# Mutations in a minibinder against a Sphingobium DnaA domain protein

The target was the chromosomal replication initiator DnaA C-terminal domain-containing protein from an unclassified Sphingobium.

Target sequence: MSAMPRKTFCRQCNSQVALCEAVRCRSRFCKVKQDWPVTPARYESAELLATVSNSPPLLCQIIFTAAGDDKAMVADLRSNLQGDPLCRLRHAIAWAGKELGFSYHSIGRALNRDHSSVMHSHRVALRLVPLDDAFRLLCEDLARVGESAA

Starting binder sequence: GVARALALLRSGPFRFYRGYYRKLARILRASDEDEDRFWREVGEELARSGESPDRVFFRALDRFARRMLRRRA

This is the structural model for those sequences.
């Protein structure tokens, strides 16, 4: 058994100490770079995402709808990528989830984000809905996914 | 011009902008002519404005939504 490297925190490789020498994080903020298998996880369906994320199937359907059923965009929504339009989509998903009665924690599991980030996204969405017709229409369309499934 | 402005859009995550537009366009039943007008307006504003592409895009998108809603009212 080779000596294990000292544990180094990285948001994307969080617990893979045993793999640190073979896999390095590409984040510029990570002290140990990760050469993780290069394809980000792309779940084939909302059902699979709900299973692996332990989150409500309806939230995962909302995420796929927001992404236009584009598996790569679902992965981007669940990543640490910043900037619009990804952030706006996350805000709309948070709004729709809260309108349907889901907790910030369950929305966070579905989006692979901390519940405090989801709370922020929801607050931003609440400010945008009365001011931006395009955003409001998107939000309402996503919430309707819950009505169709019911 | 417009061609230069559209080239600038290719330097950003254009996939995300087109996807966002297409979702709203489906809701509003926008035609191909409506889409051509929208992207022309974005390109013209990018050529004229020093603002970031995302600010120009979202302002144009809200204007587009208002125009389509008034047409249907």
């Amino acid at each position: 058994m080779s000596a294990m490297p000292r544990k180094t925190f990285c948001r994307q490789c969080n617990s893979q100490v045993a793999l640190c020498e073979a896999v390095r994080c590409r984040s510029r903020f990570c002290k140990v770079k990760q050469d993780w298998p290069v394809t980000p996880a792309r779940y084939e369906s909302a059902e699979l995402l709900a299973t692996v994320s332990n989150s409500p199937p309806l939230l995962c359907q909302i995420i796929f709808t927001a992404a236009g059923d584009d598996k790569a965009m679902v992965a981007d929504l669940r990543s640490n990528l910043q900037g619009d339009p990804l952030c706006r989509l996350r805000h709309a998903i948070a709004w729709a989830g809260k309108e349907l009665g889901f907790s910030y924690h369950s929305i966070g599991r579905a989006l692979n984000r901390d519940h405090s980030s989801v709370m922020h996204s929801h607050r931003v969405a609440l400010r945008l809905v009365p001011l931006d017709d395009a955003f409001r229409l998107l939000c309402e369309d996503l919430a309707r996914v819950g009505e169709s499934a019911a | 011009g417009v061609a230069r402005a559209l080239a600038l859009l290719r330097s950003g995550p254009f996939r995300f902008y087109r996807g966002y537009y297409r979702k709203l366009a489906r809701i509003l039943r926008a035609s191909d002519e409506d889409e051509d007008r929208f992207w022309r307006e974005v390109g013209e504003e990018l050529a004229r404005s020093g603002e970031s592409p995302d600010r120009v895009f979202f302002r144009a998108l809200d204007r587009f939504a208002r125009r389509m809603l008034r047409r249907r009212a």

All structures and changes in binding described here were predicted by a computational model, not measured.

1. Y20D ranked worse than the starting design. It replaced an aromatic ring in the binder's second helix with a short, negatively charged side chain. Neither sequence could be placed reliably on the target, so no particular contact could be blamed.

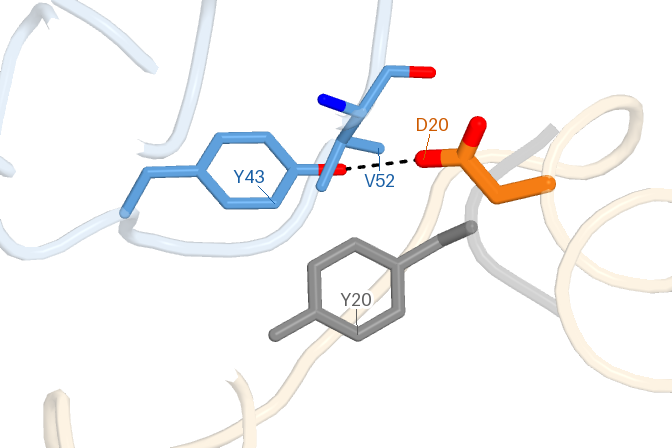
Y20D near target Y43 and V52, with the old binder laid onto the new pose, the old side chain in gray, the new one in orange and target residues in blue. The close-ups each come from a single predicted structure, whose polar contacts are dashed; some don't hold up in repeat predictions, and the text doesn't count them.

2. F16N had a negative predicted effect relative to the starting design. A large hydrophobic side chain in the second helix became a small polar amide. The binder's position remained uncertain, leaving the result without a structural explanation.

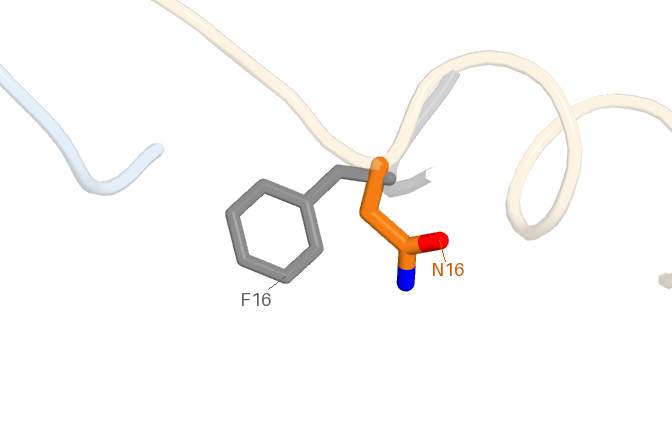
F16N, with the old binder laid onto the new pose and no target residue close enough to draw.

3. With R66Y, predicted affinity was lower than for the starting design. The mutation traded a flexible positive side chain in the fourth helix for a neutral ring, but again there was no dependable complex to interpret.

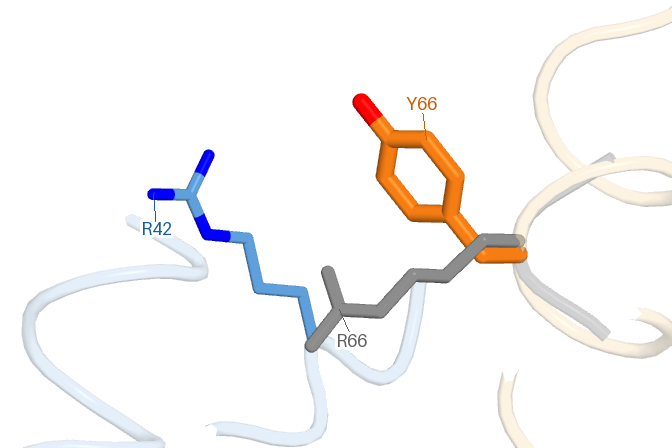
R66Y near target R42, with the old binder laid onto the new pose.

4. F16Y+L61R+L69F ranked worse than the starting design. It added a hydroxyl in the second helix, and a charge and a ring in the fourth. With no settled binding mode, their effects could not be told apart.

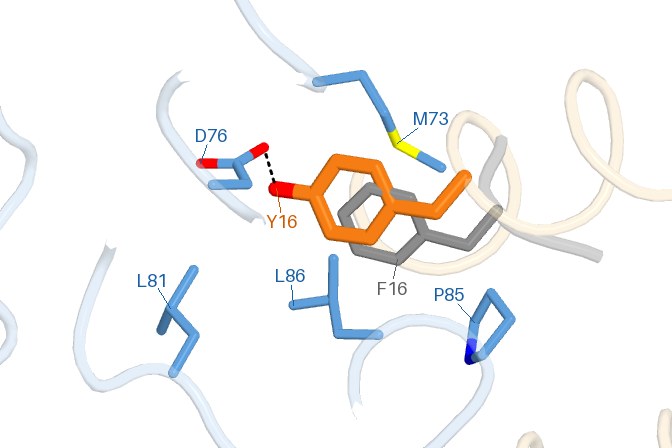
F16Y with target M73, D76, L81, P85 and L86.

5. F16V left predicted affinity about the same, and the starting design was kept. Valine is smaller than phenylalanine but still hydrophobic, which may be why it was tolerated when asparagine was not. That inference was weak, because this mutant's placement was also unresolved.

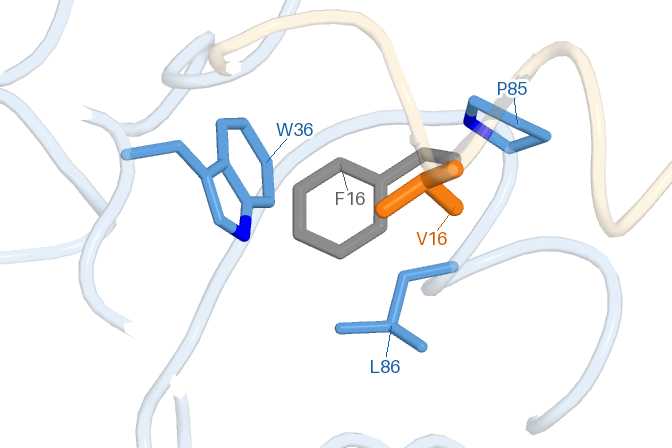
F16V with target W36, P85 and L86, with the old binder laid onto the new pose.

6. L24I ranked far better than the starting design and became the best design so far. The binder now took up a well-defined position, with I24 in its second helix resting against target A134 and L138. Leucine and isoleucine have the same size and similar hydrophobicity, but isoleucine branches closer to the backbone. That shape may have suited the surface formed by a small alanine and a leucine one helical turn apart.

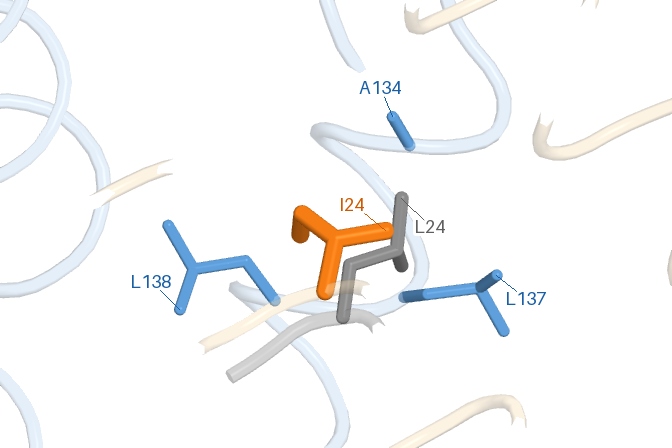
L24I with target A134, L137 and L138.

7. For K23F+I24V+L69R, predicted affinity was far lower than for the L24I design. Binder K23 had lain against target A66, I24 against A134 and L138, and L69 in the fourth helix against D133 and L137. The mutant had no reliable placement. Shortening I24 and putting a charge beside target L137 could both have weakened hydrophobic packing, but no single mutation could be held responsible.

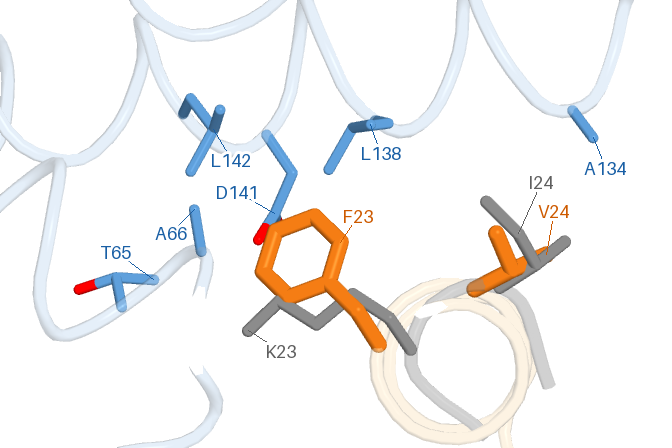
K23F and I24V with target T65, A66, A134, L138, D141 and L142.

8. K23R had a large positive predicted effect and joined L24I in the best design so far. Lysine had touched only target A66. Arginine kept that contact, packed against T65, hydrogen-bonded to the T65 backbone and formed a salt bridge with target D141. Elsewhere, binder F16 gained contact with target L86. Both lysine and arginine are positive, so the advantage probably came from arginine's longer reach and broad guanidinium group, which can donate hydrogen bonds in several directions.

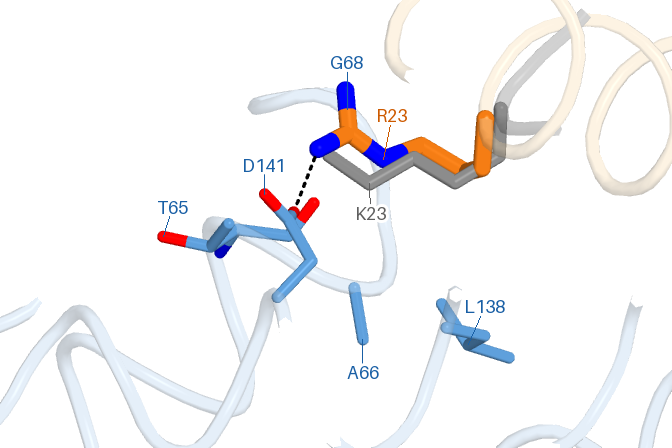
K23R with target T65, A66, G68, L138 and D141.

9. R23F+I24R+I27G ranked far worse than the best design so far, and the binder no longer docked convincingly. The mutant removed R23's polar partnerships, put a charge where I24 had met target A134 and L138, and deleted the I27 side chain that had covered target L137 and D141. Glycine also tends to destabilize helices. Any of these changes along the second helix could have contributed.

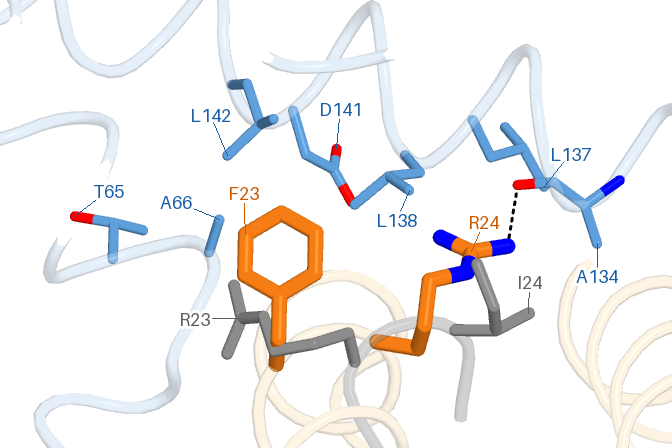
R23F and I24R with target T65, A66, A134, L137, L138, D141 and L142.

10. R23F alone gave far lower predicted affinity than the best design so far. The ring still lay against target T65 and A66 and also packed against L138, D141 and L142, but the backbone hydrogen bond and the salt bridge from this position were gone. Binder R26 paired with target D141 instead, without rescuing the design. Broader packing was apparently a poor substitute for arginine's polar interactions.

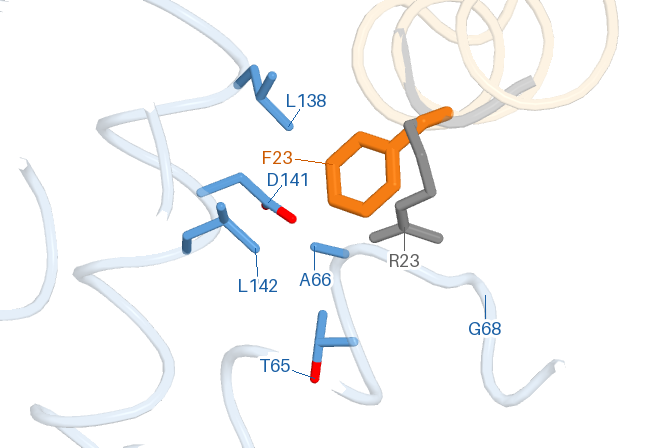
R23F with target T65, A66, G68, L138, D141 and L142.

11. The predicted effect of R15L was strongly negative against the best design so far. R15, in the second helix, had formed a salt bridge with target D76, whereas leucine found no lasting partner. The binder shifted, and its L69 lost contact with target L137. The charge pair may therefore have helped hold the whole binder in register.

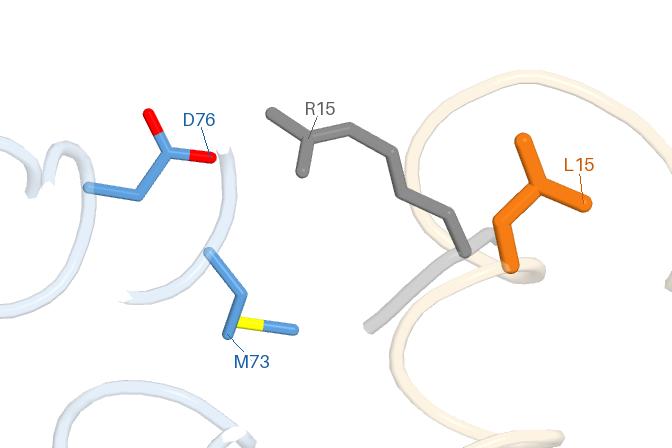
R15L with target M73 and D76.

12. I27P+F58L+A65L ranked far worse than the best design so far and left the binding mode undefined. Binder I27 had contacted target L137 and D141. In the fourth helix, F58 had lain across target D84, P85 and R88, and A65 against D133 and A134. Proline, which lacks a backbone NH, could have disrupted the second helix, but losing the ring or crowding the alanine site might also have mattered.

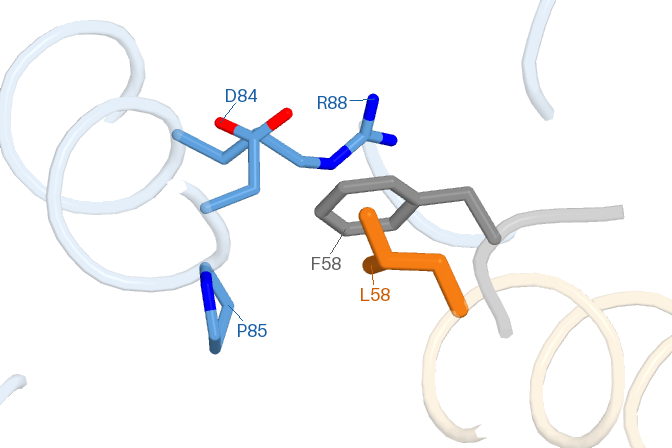
F58L with target D84, P85 and R88.

13. With R15K+I24G+L69T, predicted affinity was much lower than for the best design so far, and no trustworthy complex emerged. Lysine kept the charge that had paired with target D76, though with less reach. Glycine removed the side chain that had met target A134 and L138, and threonine offered less hydrophobic surface toward L137. Because these came together, the mutant did not show whether lysine alone could replace R15.

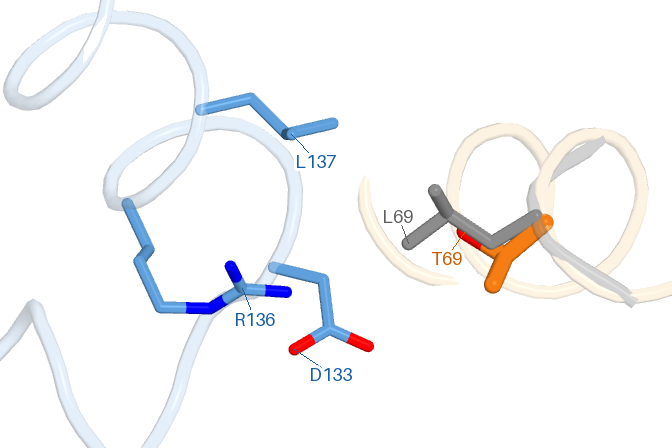
L69T with target D133, R136 and L137, with the mutant laid onto the earlier design's pose.

14. L28W ranked much worse than the best design so far. L28, in the second helix, had packed against target L137, and with tryptophan the binder could not be positioned with confidence. Both residues are hydrophobic, so the likelier problem was fitting a large, rigid ring system against the target or the binder's own helices.

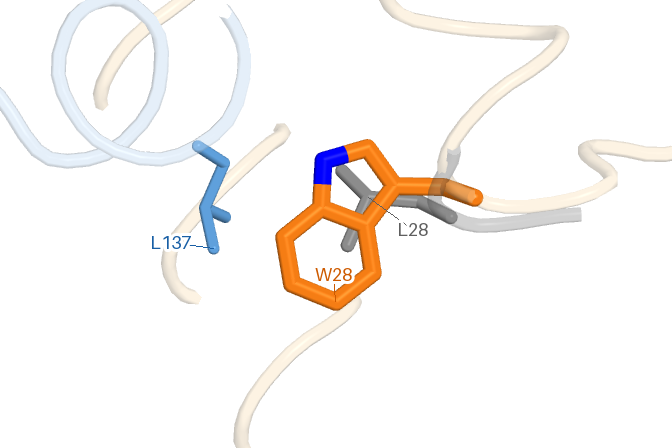
L28W with target L137.

15. I24L+D54E+L69A had a large negative predicted effect relative to the best design so far. It restored the original leucine opposite target A134 and L138, kept a negative charge at a fourth-helix position that had been close to target D84, and trimmed the side chain that had reached L137. The defined binding mode disappeared. This agreed with the earlier preference for I24, although the other mutations could have added to the loss.

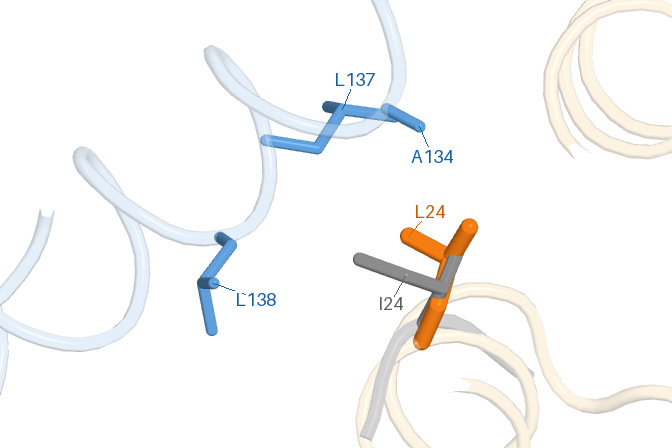
I24L with target A134, L137 and L138.

16. G19A+G43A+D62N ranked better and became the best design so far. Binder D62, in the fourth helix, had sat near the like charges of target D132 and D133. Neutral N62 removed that mismatch while keeping the packing on D132 and the hydrogen bond to the D133 backbone. Binder R66 gained a salt bridge with target D133, and F16 gained contact with target L81. Neither glycine had made steady contact; A19 now grazed target M73, while A43, in the third helix, still had no partner. Relief of charge repulsion and alanine's greater helix preference were both plausible causes, and neither was tested alone.

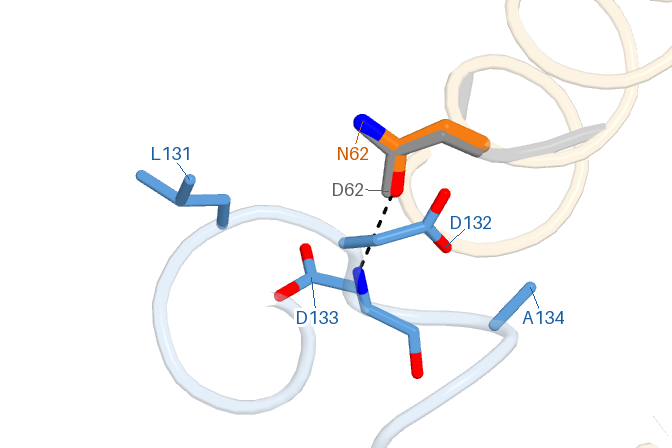
D62N with target L131, D132, D133 and A134.

17. F58Y ranked about the same as the best design so far and was not carried forward. Tyrosine kept the ring's contacts with target D84, P85 and R88 and added a hydrogen bond to D84. The new bond may simply have replaced similar bonds to water, giving little net benefit.

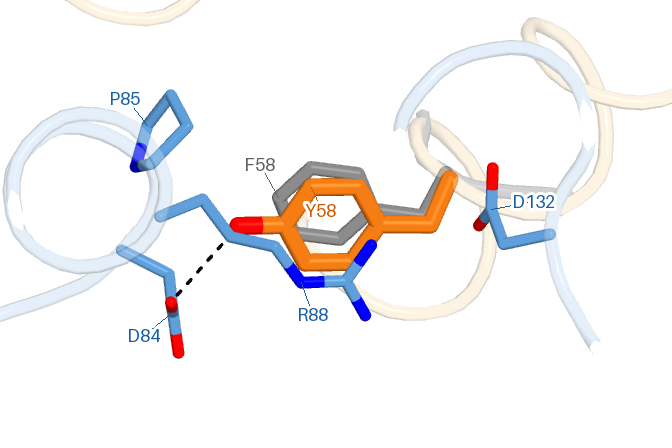
F58Y with target D84, P85, R88 and D132.

18. The predicted effect of A65V was roughly neutral, so the best design so far stayed in place. Alanine had contacted target D133 and A134, whereas valine met A134 and L137. Binder I27 lost its contact with target L137, while R23 gained one with L138. Binder N62 exchanged packing on target D132 for hydrogen bonds to D132 and the A134 backbone. These gains and losses appeared to cancel.

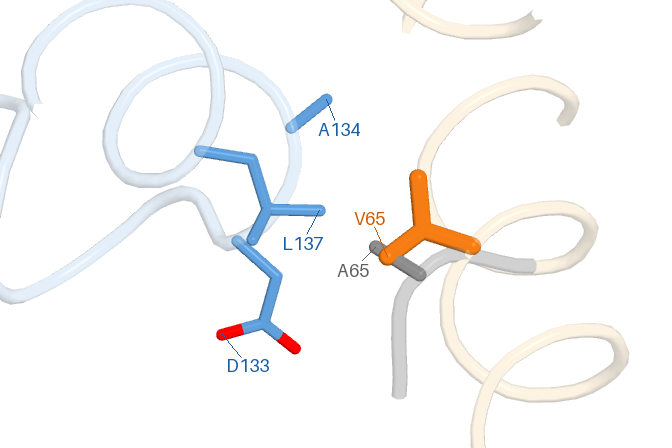
A65V with target D133, A134 and L137.

The best design overall came from mutant 16 and carried G19A+K23R+L24I+G43A+D62N. It ranked far better than the start and had a confidently predicted interface.

Final binder sequence: GVARALALLRSGPFRFYRAYYRRIARILRASDEDEDRFWREVAEELARSGESPDRVFFRALNRFARRMLRRRA

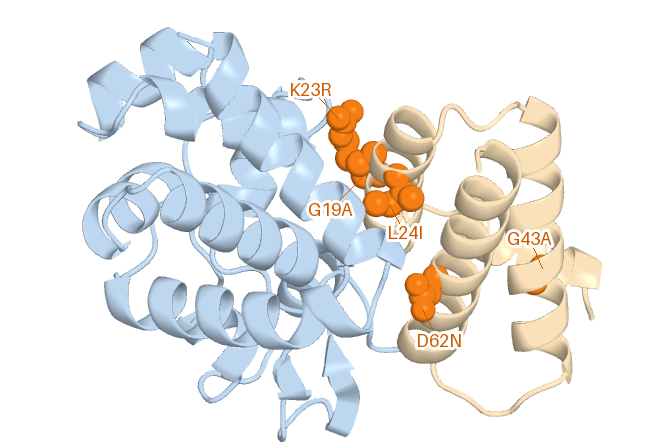
The whole final complex, with the target in pale blue, the binder in pale orange and the side chains that differ from the start as orange spheres.

The predictions favored a binder whose second and fourth helices covered hydrophobic patches on the target and paired with nearby acidic residues. Target A134, L137 and L138 were met by binder I24, I27, L28, L61, A65 and L69. Shape mattered here: isoleucine was strongly preferred to leucine at 24, leucine to tryptophan at 28, and either alanine or valine served at 65. Binder F16, Y17, Y20 and F58 formed an aromatic cluster around target P85, with F16 extending to M73, L81 and L86, and Y20 to R88, L89 and L138. Tyrosine did about as well as phenylalanine at 58.

Among the polar contacts, the predictions favored arginine at binder position 23, linking target D141 and the T65 backbone, and at 15, facing target D76. Neutral N62 and positive R66 suited target D132 and D133, although the evidence for N62 came from a combined mutant. Binder D54 remained near the like charge of target D84, and a neutral replacement was never tried.

The clearest changes to avoid were hydrophobic replacements for R15 or R23, a return to leucine at 24 and a bulky ring at 28. Glycine, proline or charged residues at the binder's hydrophobic contact positions also appeared unfavorable, though only in combinations.